Researcher: The target is bacterial large ribosomal subunit protein uL23, with this sequence: MDVYYVIKEPLITEKVTQGKAEVNKYYFSVDPQATKDDVKKAVEKIFKVNVTGVRTITVHGKARVNPRSRRPIPAQKWKKAIVTLKKGNKIELFEGV

The starting nanobody, numbered sequentially along its chain, is: QVQLVESGGGLVQAGDSLTLSCAASGRTSSVNIMGWFRQHPGKEREFVASIILTSGVTYYADSVKGRFTISRDDVKNMVYLQMNSLKPEDTAVYYCAASTRFNGPDDERYYKYWGQGTQVTVSS

Co-folded model of the target and the binder:
């Protein structure tokens, strides 16, 4: 998979930030077709870091009906990646205040 | 929510150098990629260069590799495009663009914010 299309956006919340502080973990939404190895390679290339672990979680959205058009809104499927970095490595992620 | 303002365009001779600047303001903390696109007269807009703001990793269109350099100034919320060895085919309107994503650094569809454009004209 093209390394530049694997990592979509960072997932930054209070709980995610706490996990990052404890174990140097970083959370991203990624391409649903990406493997753990795809994620590792992409993070290492894009952020210039060494990755020691990747976990992925497929998240299933709830199917709904658009109340205006009455068309079905299909369940959105997305993949979360939890990336652990080598000691001393970090990714500077910004969030608006 | 993010405003981008380009500057530095102008008329130059083939072989000259020119530096474009892009100033970002507003909710800039959500911006992860900044880049440059250009549009030749009568053609679709094309990718030129982009930079991942967190790591400084850069991407270039093949047509500009070795001649153009994208860089950033984190303190001043500025991105620059240094254009060397300019050719008449580099004549275009150059647009600064910003993305809140990390994927598709060369794909304009992923860029949410756009500047007004600055004209670069390279005469022979």
């Amino acid at each position: 998979m093209d390394v530049y299309y694997v990592i979509k956006e960072p997932l930054i919340t209070e709980k995610v930030t706490q996990g990052k502080a404890e174990v140097n973990k970083y959370y991203f939404s990624v391409d649903p077709q990406a493997t753990k190895d795809d994620v590792k390679k992409a993070v290492e290339k894009i952020f210039k870091v060494n990755v020691t672990g990747v976990r992925t979680i497929t998240v299933h959205g709830k199917a709904r009906v658009n109340p205006r058009s009455r068309r079905p809104i299909p369940a959105q499927k997305w993949k979360k990646a939890i990336v652990t970095l080598k000691k001393g490595n970090k990714i500077e992620l910004f969030e608006g205040v | 929510q993010v405003q981008l303002v380009e500057s530095g365009g102008g008329l130059v001779q083939a072989g000259d150098s020119l530096t474009l600047s892009c100033a970002a303001s507003g909710r800039t903390s959500s911006v992860n990629i900044m880049g440059w696109f250009r549009q030749h007269p009568g053609k679709e807009r094309e990718f030129v260069a982009s930079i991942i703001l967190t790591s400084g990793v850069t991407y270039y269109a093949d047509s500009v590799k070795g001649r153009f350099t994208i860089s950033r100034d984190d303190v001043k919320n500025m991105v620059y495009l240094q254009m060397n060895s300019l050719k008449p085919e580099d004549t275009a309107v150059y647009y600064c663009a910003a993305s809140t994503r990390f994927n598709g650094p060369d794909d304009e569809r992923y860029y949410k914010y756009w500047g007004q454009g600055t004209q670069v004209t390279v005469s022979s």

Modeller: All structures and binding effects here are predictions from computer-generated interfaces, not measurements.

Researcher: Might the binder's V57I variant be expected to bind the target more poorly?

Modeller: Yes, poorer binding is expected. V57, in CDR2, rests against target K48, whereas the isoleucine variant has no reliable docked position. The extra carbon may crowd a snug spot. The starting design stays as the reference.

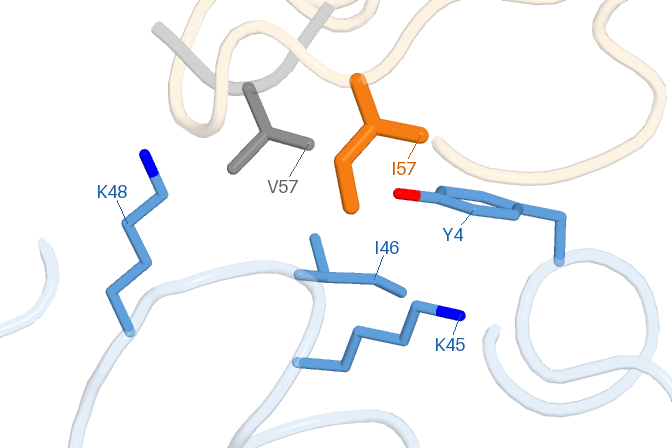
Binder edit V57I near target I46 and K48, with the old side chain gray, the new one orange and target residues blue. Dashes in these pictures mark polar contacts in a single prediction; some don't hold up in repeat predictions, and the text doesn't count them.

Researcher: Predicted gain, loss or no change from D106V?

Modeller: Loss. D106 in CDR3 hydrogen-bonds to target Y5. Valine's side chain cannot make that bond, which may be why the variant has no dependable placement. Aspartate stays.

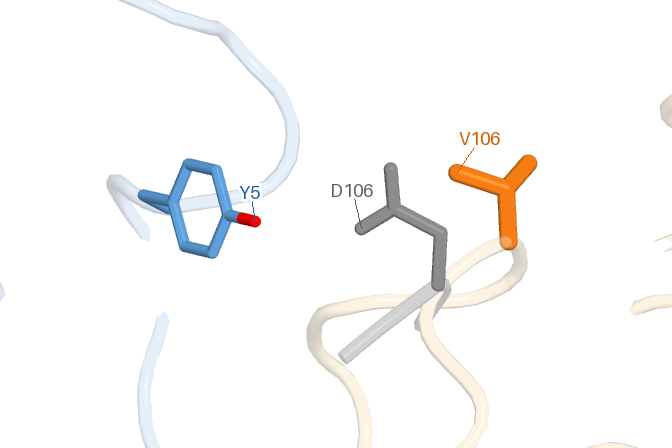
Binder edit D106V beside target Y5.

Researcher: Up, down or flat: predicted binding after R101N?

Modeller: Down. R101 in CDR3 lies close to target K8, also positive, so removing its charge might seem helpful. Yet the asparagine variant's binding mode is uncertain. Arginine presumably offers something that outweighs the repulsion, perhaps attraction to neighbouring target E9, and it is kept.

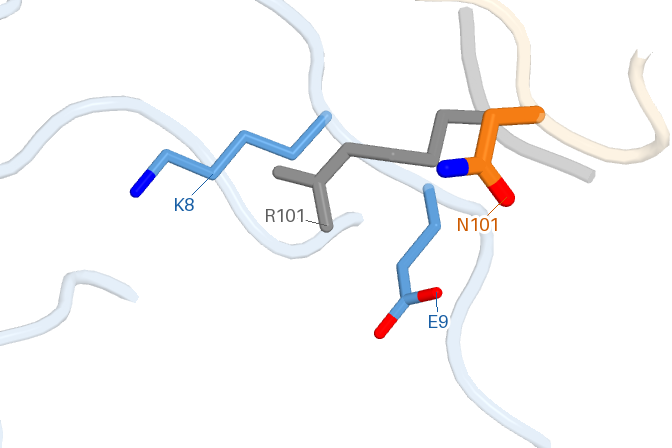
Binder edit R101N with target K8 and E9.

Researcher: Do S29V and V57I together reduce the binder's predicted affinity?

Modeller: Yes, affinity seems to decrease. S29 in CDR1 only grazes target F94, E95 and G96, while V57 lies against target K48. The double variant cannot be placed with confidence. V57I is unfavorable alone and could account for this, leaving the effect of S29V unclear. Neither is adopted.

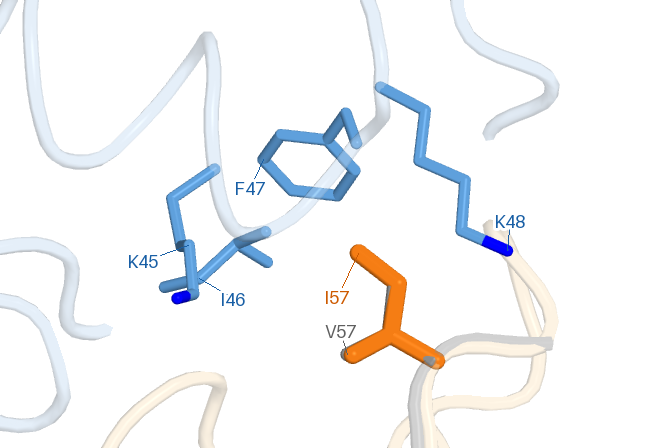
Binder edit V57I near target I46 and K48, with the variant overlaid on the earlier design's pose.

Researcher: What is the expected binding outcome of N103D with Y110F, relative to the reference?

Modeller: Likely much improved. Both sit in CDR3. Like the asparagine, D103 lies against target Y5 and K8 and makes a backbone-to-backbone hydrogen bond with target I7, but it adds a negative charge that may suit the lysine. Y110 only brushes target Y5, whereas F110, lacking the hydroxyl, settles against it. The credit cannot be split between the edits, and both enter the new reference.

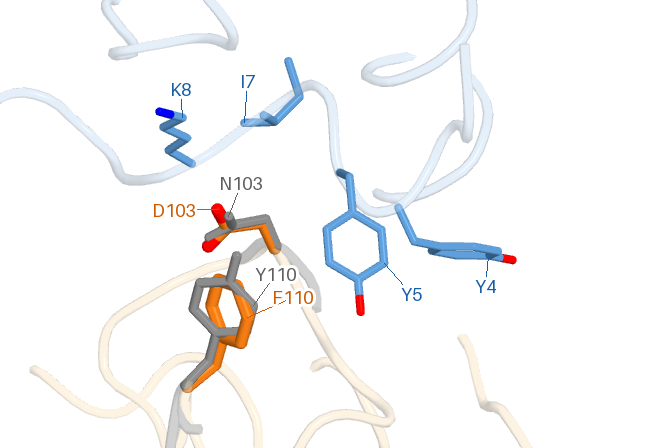
Binder edits N103D and Y110F with target Y5, I7 and K8.

Researcher: Might a design with S30A and N32P be expected to bind more poorly?

Modeller: Yes, far poorer binding is expected. In CDR1, S30 has no lasting target contact and N32 just reaches target P10, yet the variant has no convincing bound arrangement. Such light contacts don't explain the loss. Proline could distort the loop, but the edits aren't tested separately, and both are dropped.

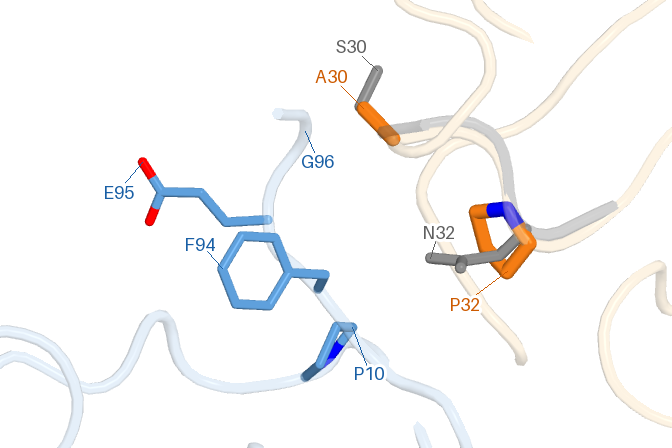
Binder edits S30A and N32P near target P10 and F94, overlaid on the earlier design's pose.

Researcher: Gain, loss or no change from G104D?

Modeller: A large predicted loss. G104 in CDR3 hydrogen-bonds to target Y4, backbone to backbone. With aspartate, no trustworthy complex emerges. Glycine may allow a close approach or a loop shape that a side chain disturbs, and it stays.

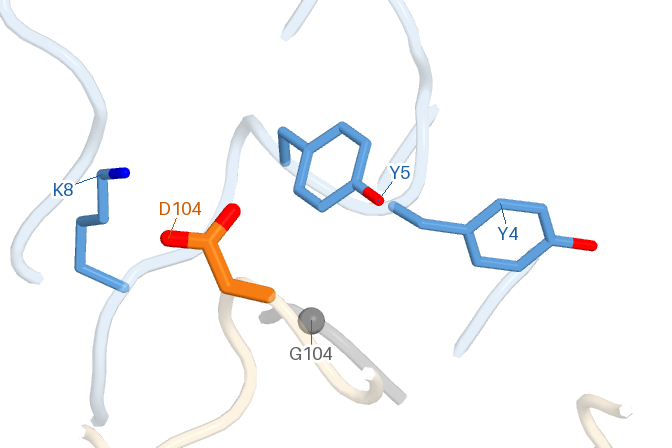
Binder edit G104D with target Y4, Y5 and K8.

Researcher: Up, down or flat: binding after V57I on the current reference?

Modeller: Sharply down, by prediction. Here V57 nestles against both target I46 and K48, and isoleucine again leaves the docking unresolved. The CDR3 edits evidently don't make it acceptable, so valine remains.

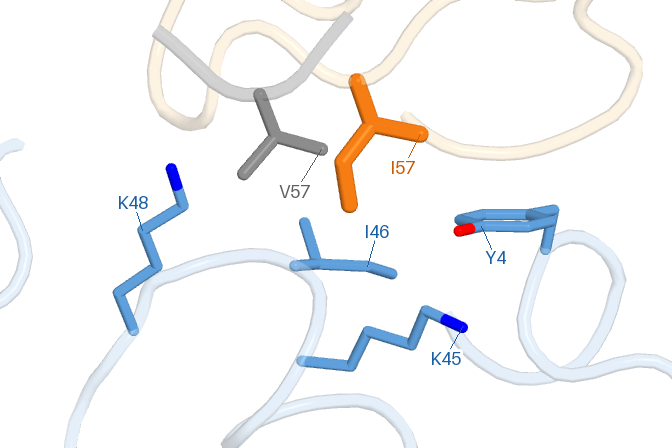
Binder edit V57I beside target K45, I46 and K48.

Researcher: Do F102N and F110W together reduce predicted affinity?

Modeller: Yes, affinity seems to decrease greatly. F102 in CDR3 sits among target I7, P10, F28, F47 and L93, with its backbone hydrogen-bonded to that of target K8. F110 leans on target Y5. The variant finds no well-defined position. Small, polar asparagine is probably a poor match for that hydrophobic patch, though tryptophan's bulk could also contribute. Both phenylalanines stay.

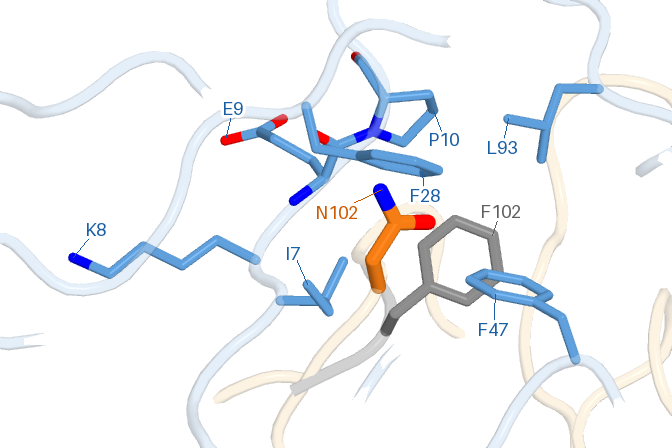
Binder edit F102N among target I7, P10, F28, F47 and L93, overlaid on the earlier design's pose.

Researcher: What is the expected binding outcome of N32Y?

Modeller: Likely improved relative to the reference. Where asparagine scarcely reaches target P10, tyrosine lies against both P10 and target L93. The wider contact appears to outweigh the loss of a salt bridge that the reference has between binder R101 and target E9. This design becomes the reference.

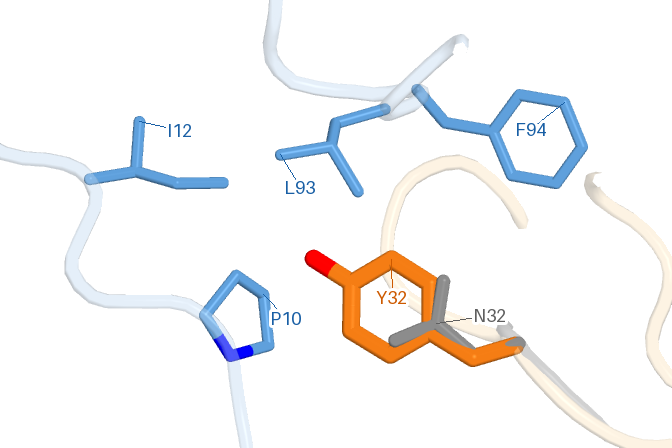
Binder edit N32Y with target P10, L93 and F94.

Researcher: Might the V57G variant be expected to bind more poorly?

Modeller: Yes, much poorer binding is expected. Glycine removes the side chain that meets target I46 and K48, and the variant's placement is unreliable. Since isoleucine also fares badly, this spot seems to need something very close to valine's size and shape. V57 is retained.

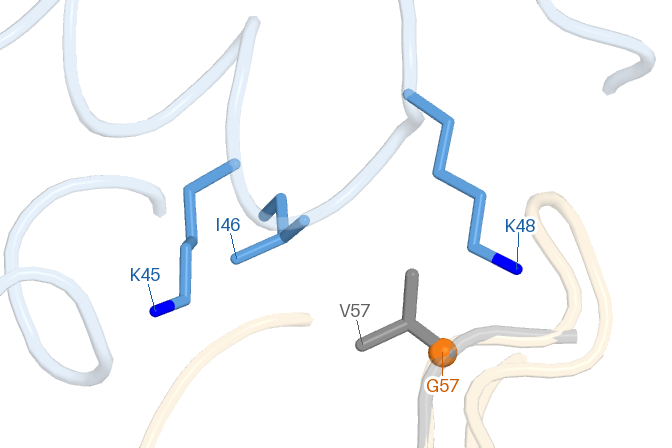
Binder edit V57G near target I46 and K48, overlaid on the earlier design's pose.

Researcher: Gain, loss or no change from S29R?

Modeller: No change is predicted. Binder S29 now rests on target F94, and arginine does the same. Its length and charge bring no new partner, so the reference keeps serine.

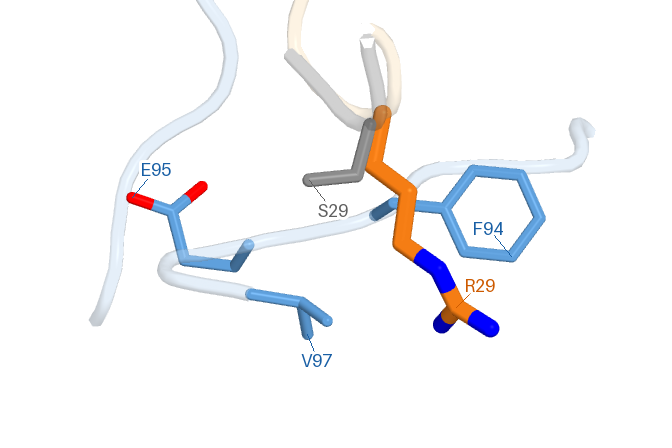
Binder edit S29R with target F94, E95 and V97.

Researcher: Up, down or flat: predicted binding after Y32F?

Modeller: Far down. Y32 covers target P10 and L93, but the phenylalanine variant cannot be docked with any certainty. Only the hydroxyl differs, so a ring alone seems insufficient. No hydrogen bond from that hydroxyl to the target appears, and the contacts don't explain the drop. Tyrosine stays.

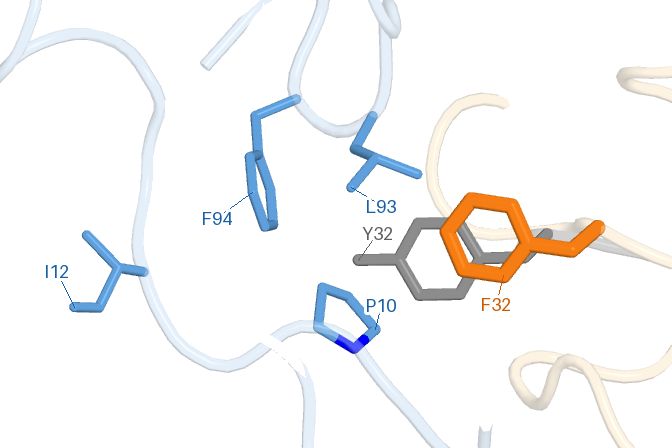
Binder edit Y32F beside target P10 and L93.

Researcher: Does I52Y reduce the binder's predicted affinity?

Modeller: No, affinity seems to increase. I52 in CDR2 contacts target I46, and tyrosine keeps that contact while also reaching target Y4. Elsewhere, binder T54 meets target F47, binder F102 lies against target K8, and binder R101 regains its salt bridge with target E9. The larger ring may seat the whole interface better. This is the new reference.

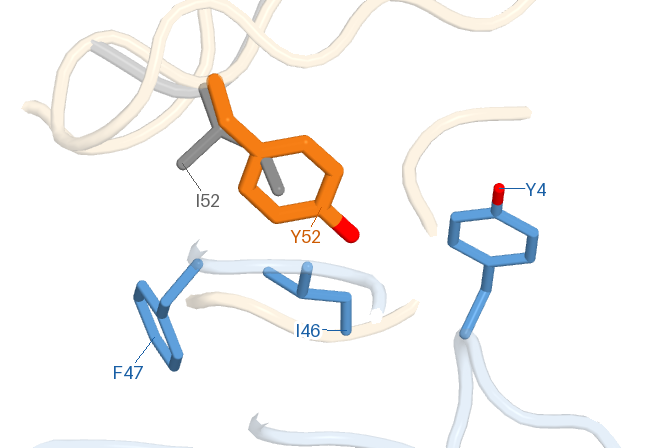
Binder edit I52Y with target Y4, I46 and F47.

Researcher: What binding outcome is expected from S29W?

Modeller: Likely comparable to the reference. Serine touches target F94, while tryptophan lies against target G96 instead. Trading one contact for another near the target's C-terminus seems to gain nothing, and the edit isn't kept.

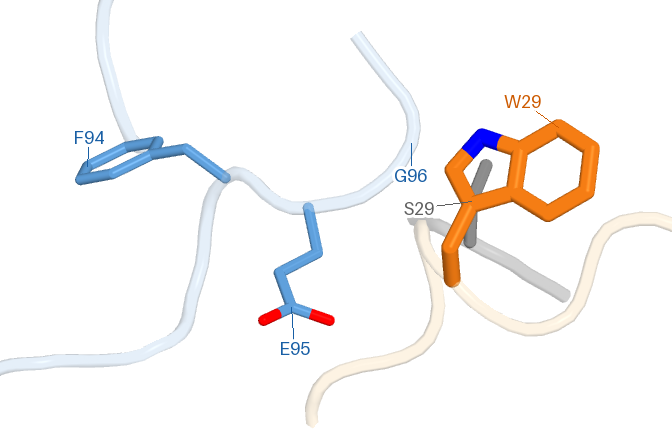
Binder edit S29W with target F94, E95 and G96.

Researcher: Might the F110R variant be expected to bind more poorly?

Modeller: No; binding should be similar. F110 sits against target Y5, which arginine only skims. That ring contact therefore looks dispensable here. It hints that N103D matters more in the earlier pair, without proving it. The reference keeps F110.

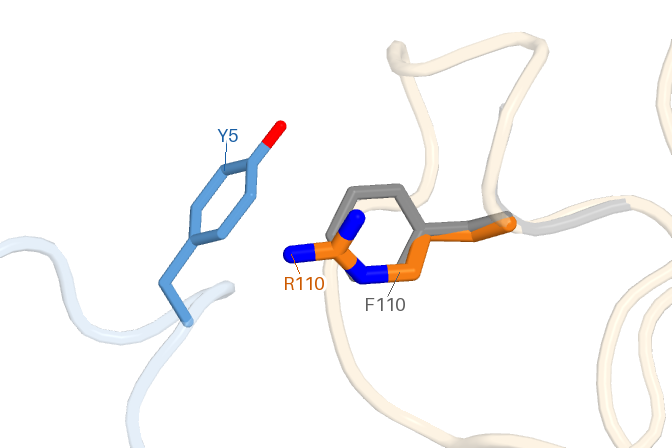
Binder edit F110R beside target Y5.

Researcher: Gain, loss or no change from S29V alone?

Modeller: No change is expected. Serine's contact with target F94 disappears, and valine finds no consistent replacement. With arginine and tryptophan also neutral, binder position 29 appears to contribute little. Serine stays.

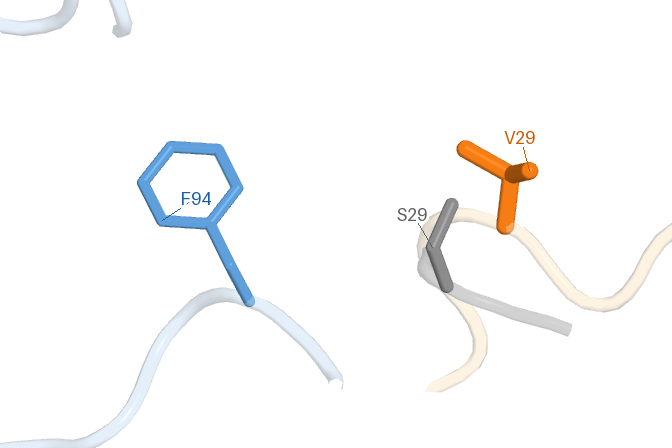
Binder edit S29V near target F94.

Researcher: Up, down or flat: predicted binding after D103Y?

Modeller: Down. Tyrosine still lies against target Y5 and K8, but loses the backbone hydrogen bond that D103 makes with target I7. Binder F110 also leaves target Y5, and binder R101 is no longer near the like charge of target K8. The bulky ring probably shifts CDR3, and it gives up a negative charge beside the lysine. D103 is kept.

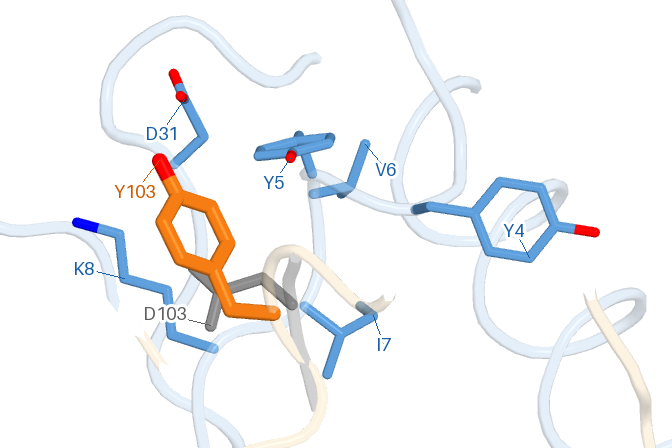
Binder edit D103Y with target Y5, I7 and K8.

Researcher: Does G104I reduce predicted affinity?

Modeller: Yes, affinity seems to decrease greatly. Isoleucine preserves glycine's backbone hydrogen bond with target Y4 and adds contact with target Y5. However, binder D106 loses its hydrogen bond to that same Y5, and binder F110 loses its packing there. Taken with G104D, this suggests that a side chain here disrupts how the loop fits around the target. Glycine stays.

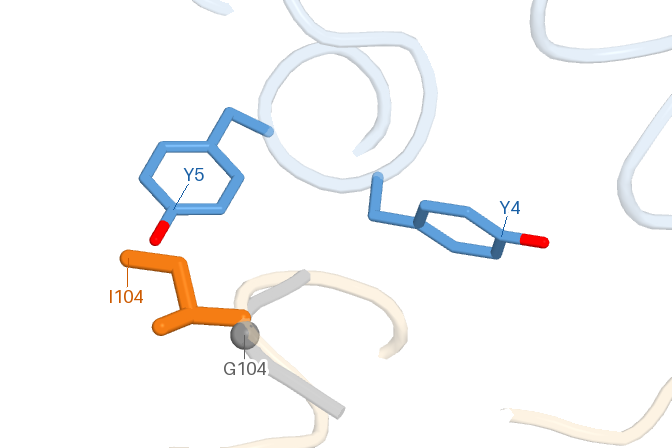
Binder edit G104I with target Y4 and Y5.

Researcher: Which design is best overall?

Modeller: The one carrying N32Y, I52Y, N103D and Y110F. It is predicted to bind far better than the start, with a confidently modelled interface. Its sequence is: QVQLVESGGGLVQAGDSLTLSCAASGRTSSVYIMGWFRQHPGKEREFVASIYLTSGVTYYADSVKGRFTISRDDVKNMVYLQMNSLKPEDTAVYYCAASTRFDGPDDERFYKYWGQGTQVTVSS

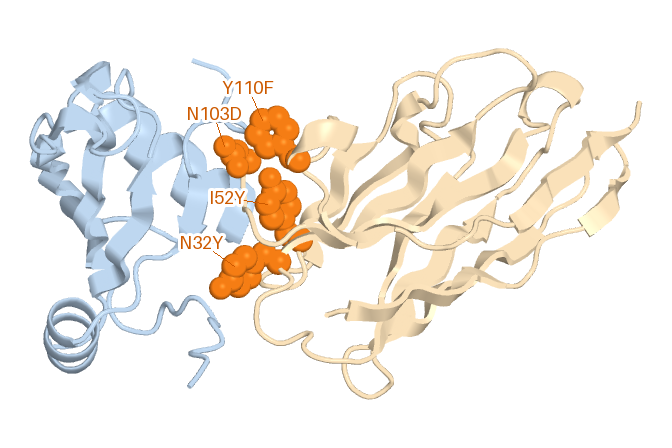
The whole final complex, with the target pale blue, the binder pale orange and side chains that differ from the start as orange spheres.

Researcher: What does this target want from a binder?

Modeller: The predictions favor a CDR3 that follows the target from Y4 to P10, held by backbone hydrogen bonds from binder F102, D103 and G104 to target K8, I7 and Y4, respectively. Binder position 102 appears to suit a hydrophobic ring, lying among target I7, P10, F28 and F47, although it is only varied as part of a pair. Position 103 favors a compact residue such as aspartate, and 104 favors glycine. D106 supplies a hydrogen bond to target Y5, and R101 pairs with target E9 despite the nearby lysine.

In CDR2, the predictions favor tyrosine at 52, spanning target Y4 and the helix residue I46, and valine at 57, against target I46 and K48. Binder T54 and S55 rest on target F47, S55 hydrogen-bonds to the backbone of target I46, and binder Y59 and CDR3's P105 flank target Y4, but none of these four is varied. In CDR1, tyrosine is favored at 32, over target P10. Binder position 29 tolerates varied side chains, and 110 accepts arginine as well as phenylalanine.

They disfavor adding a side chain at binder position 104, enlarging or removing the one at 57, placing a bulky ring at 103, and stripping the polar groups of Y32 or D106 or the charge of R101.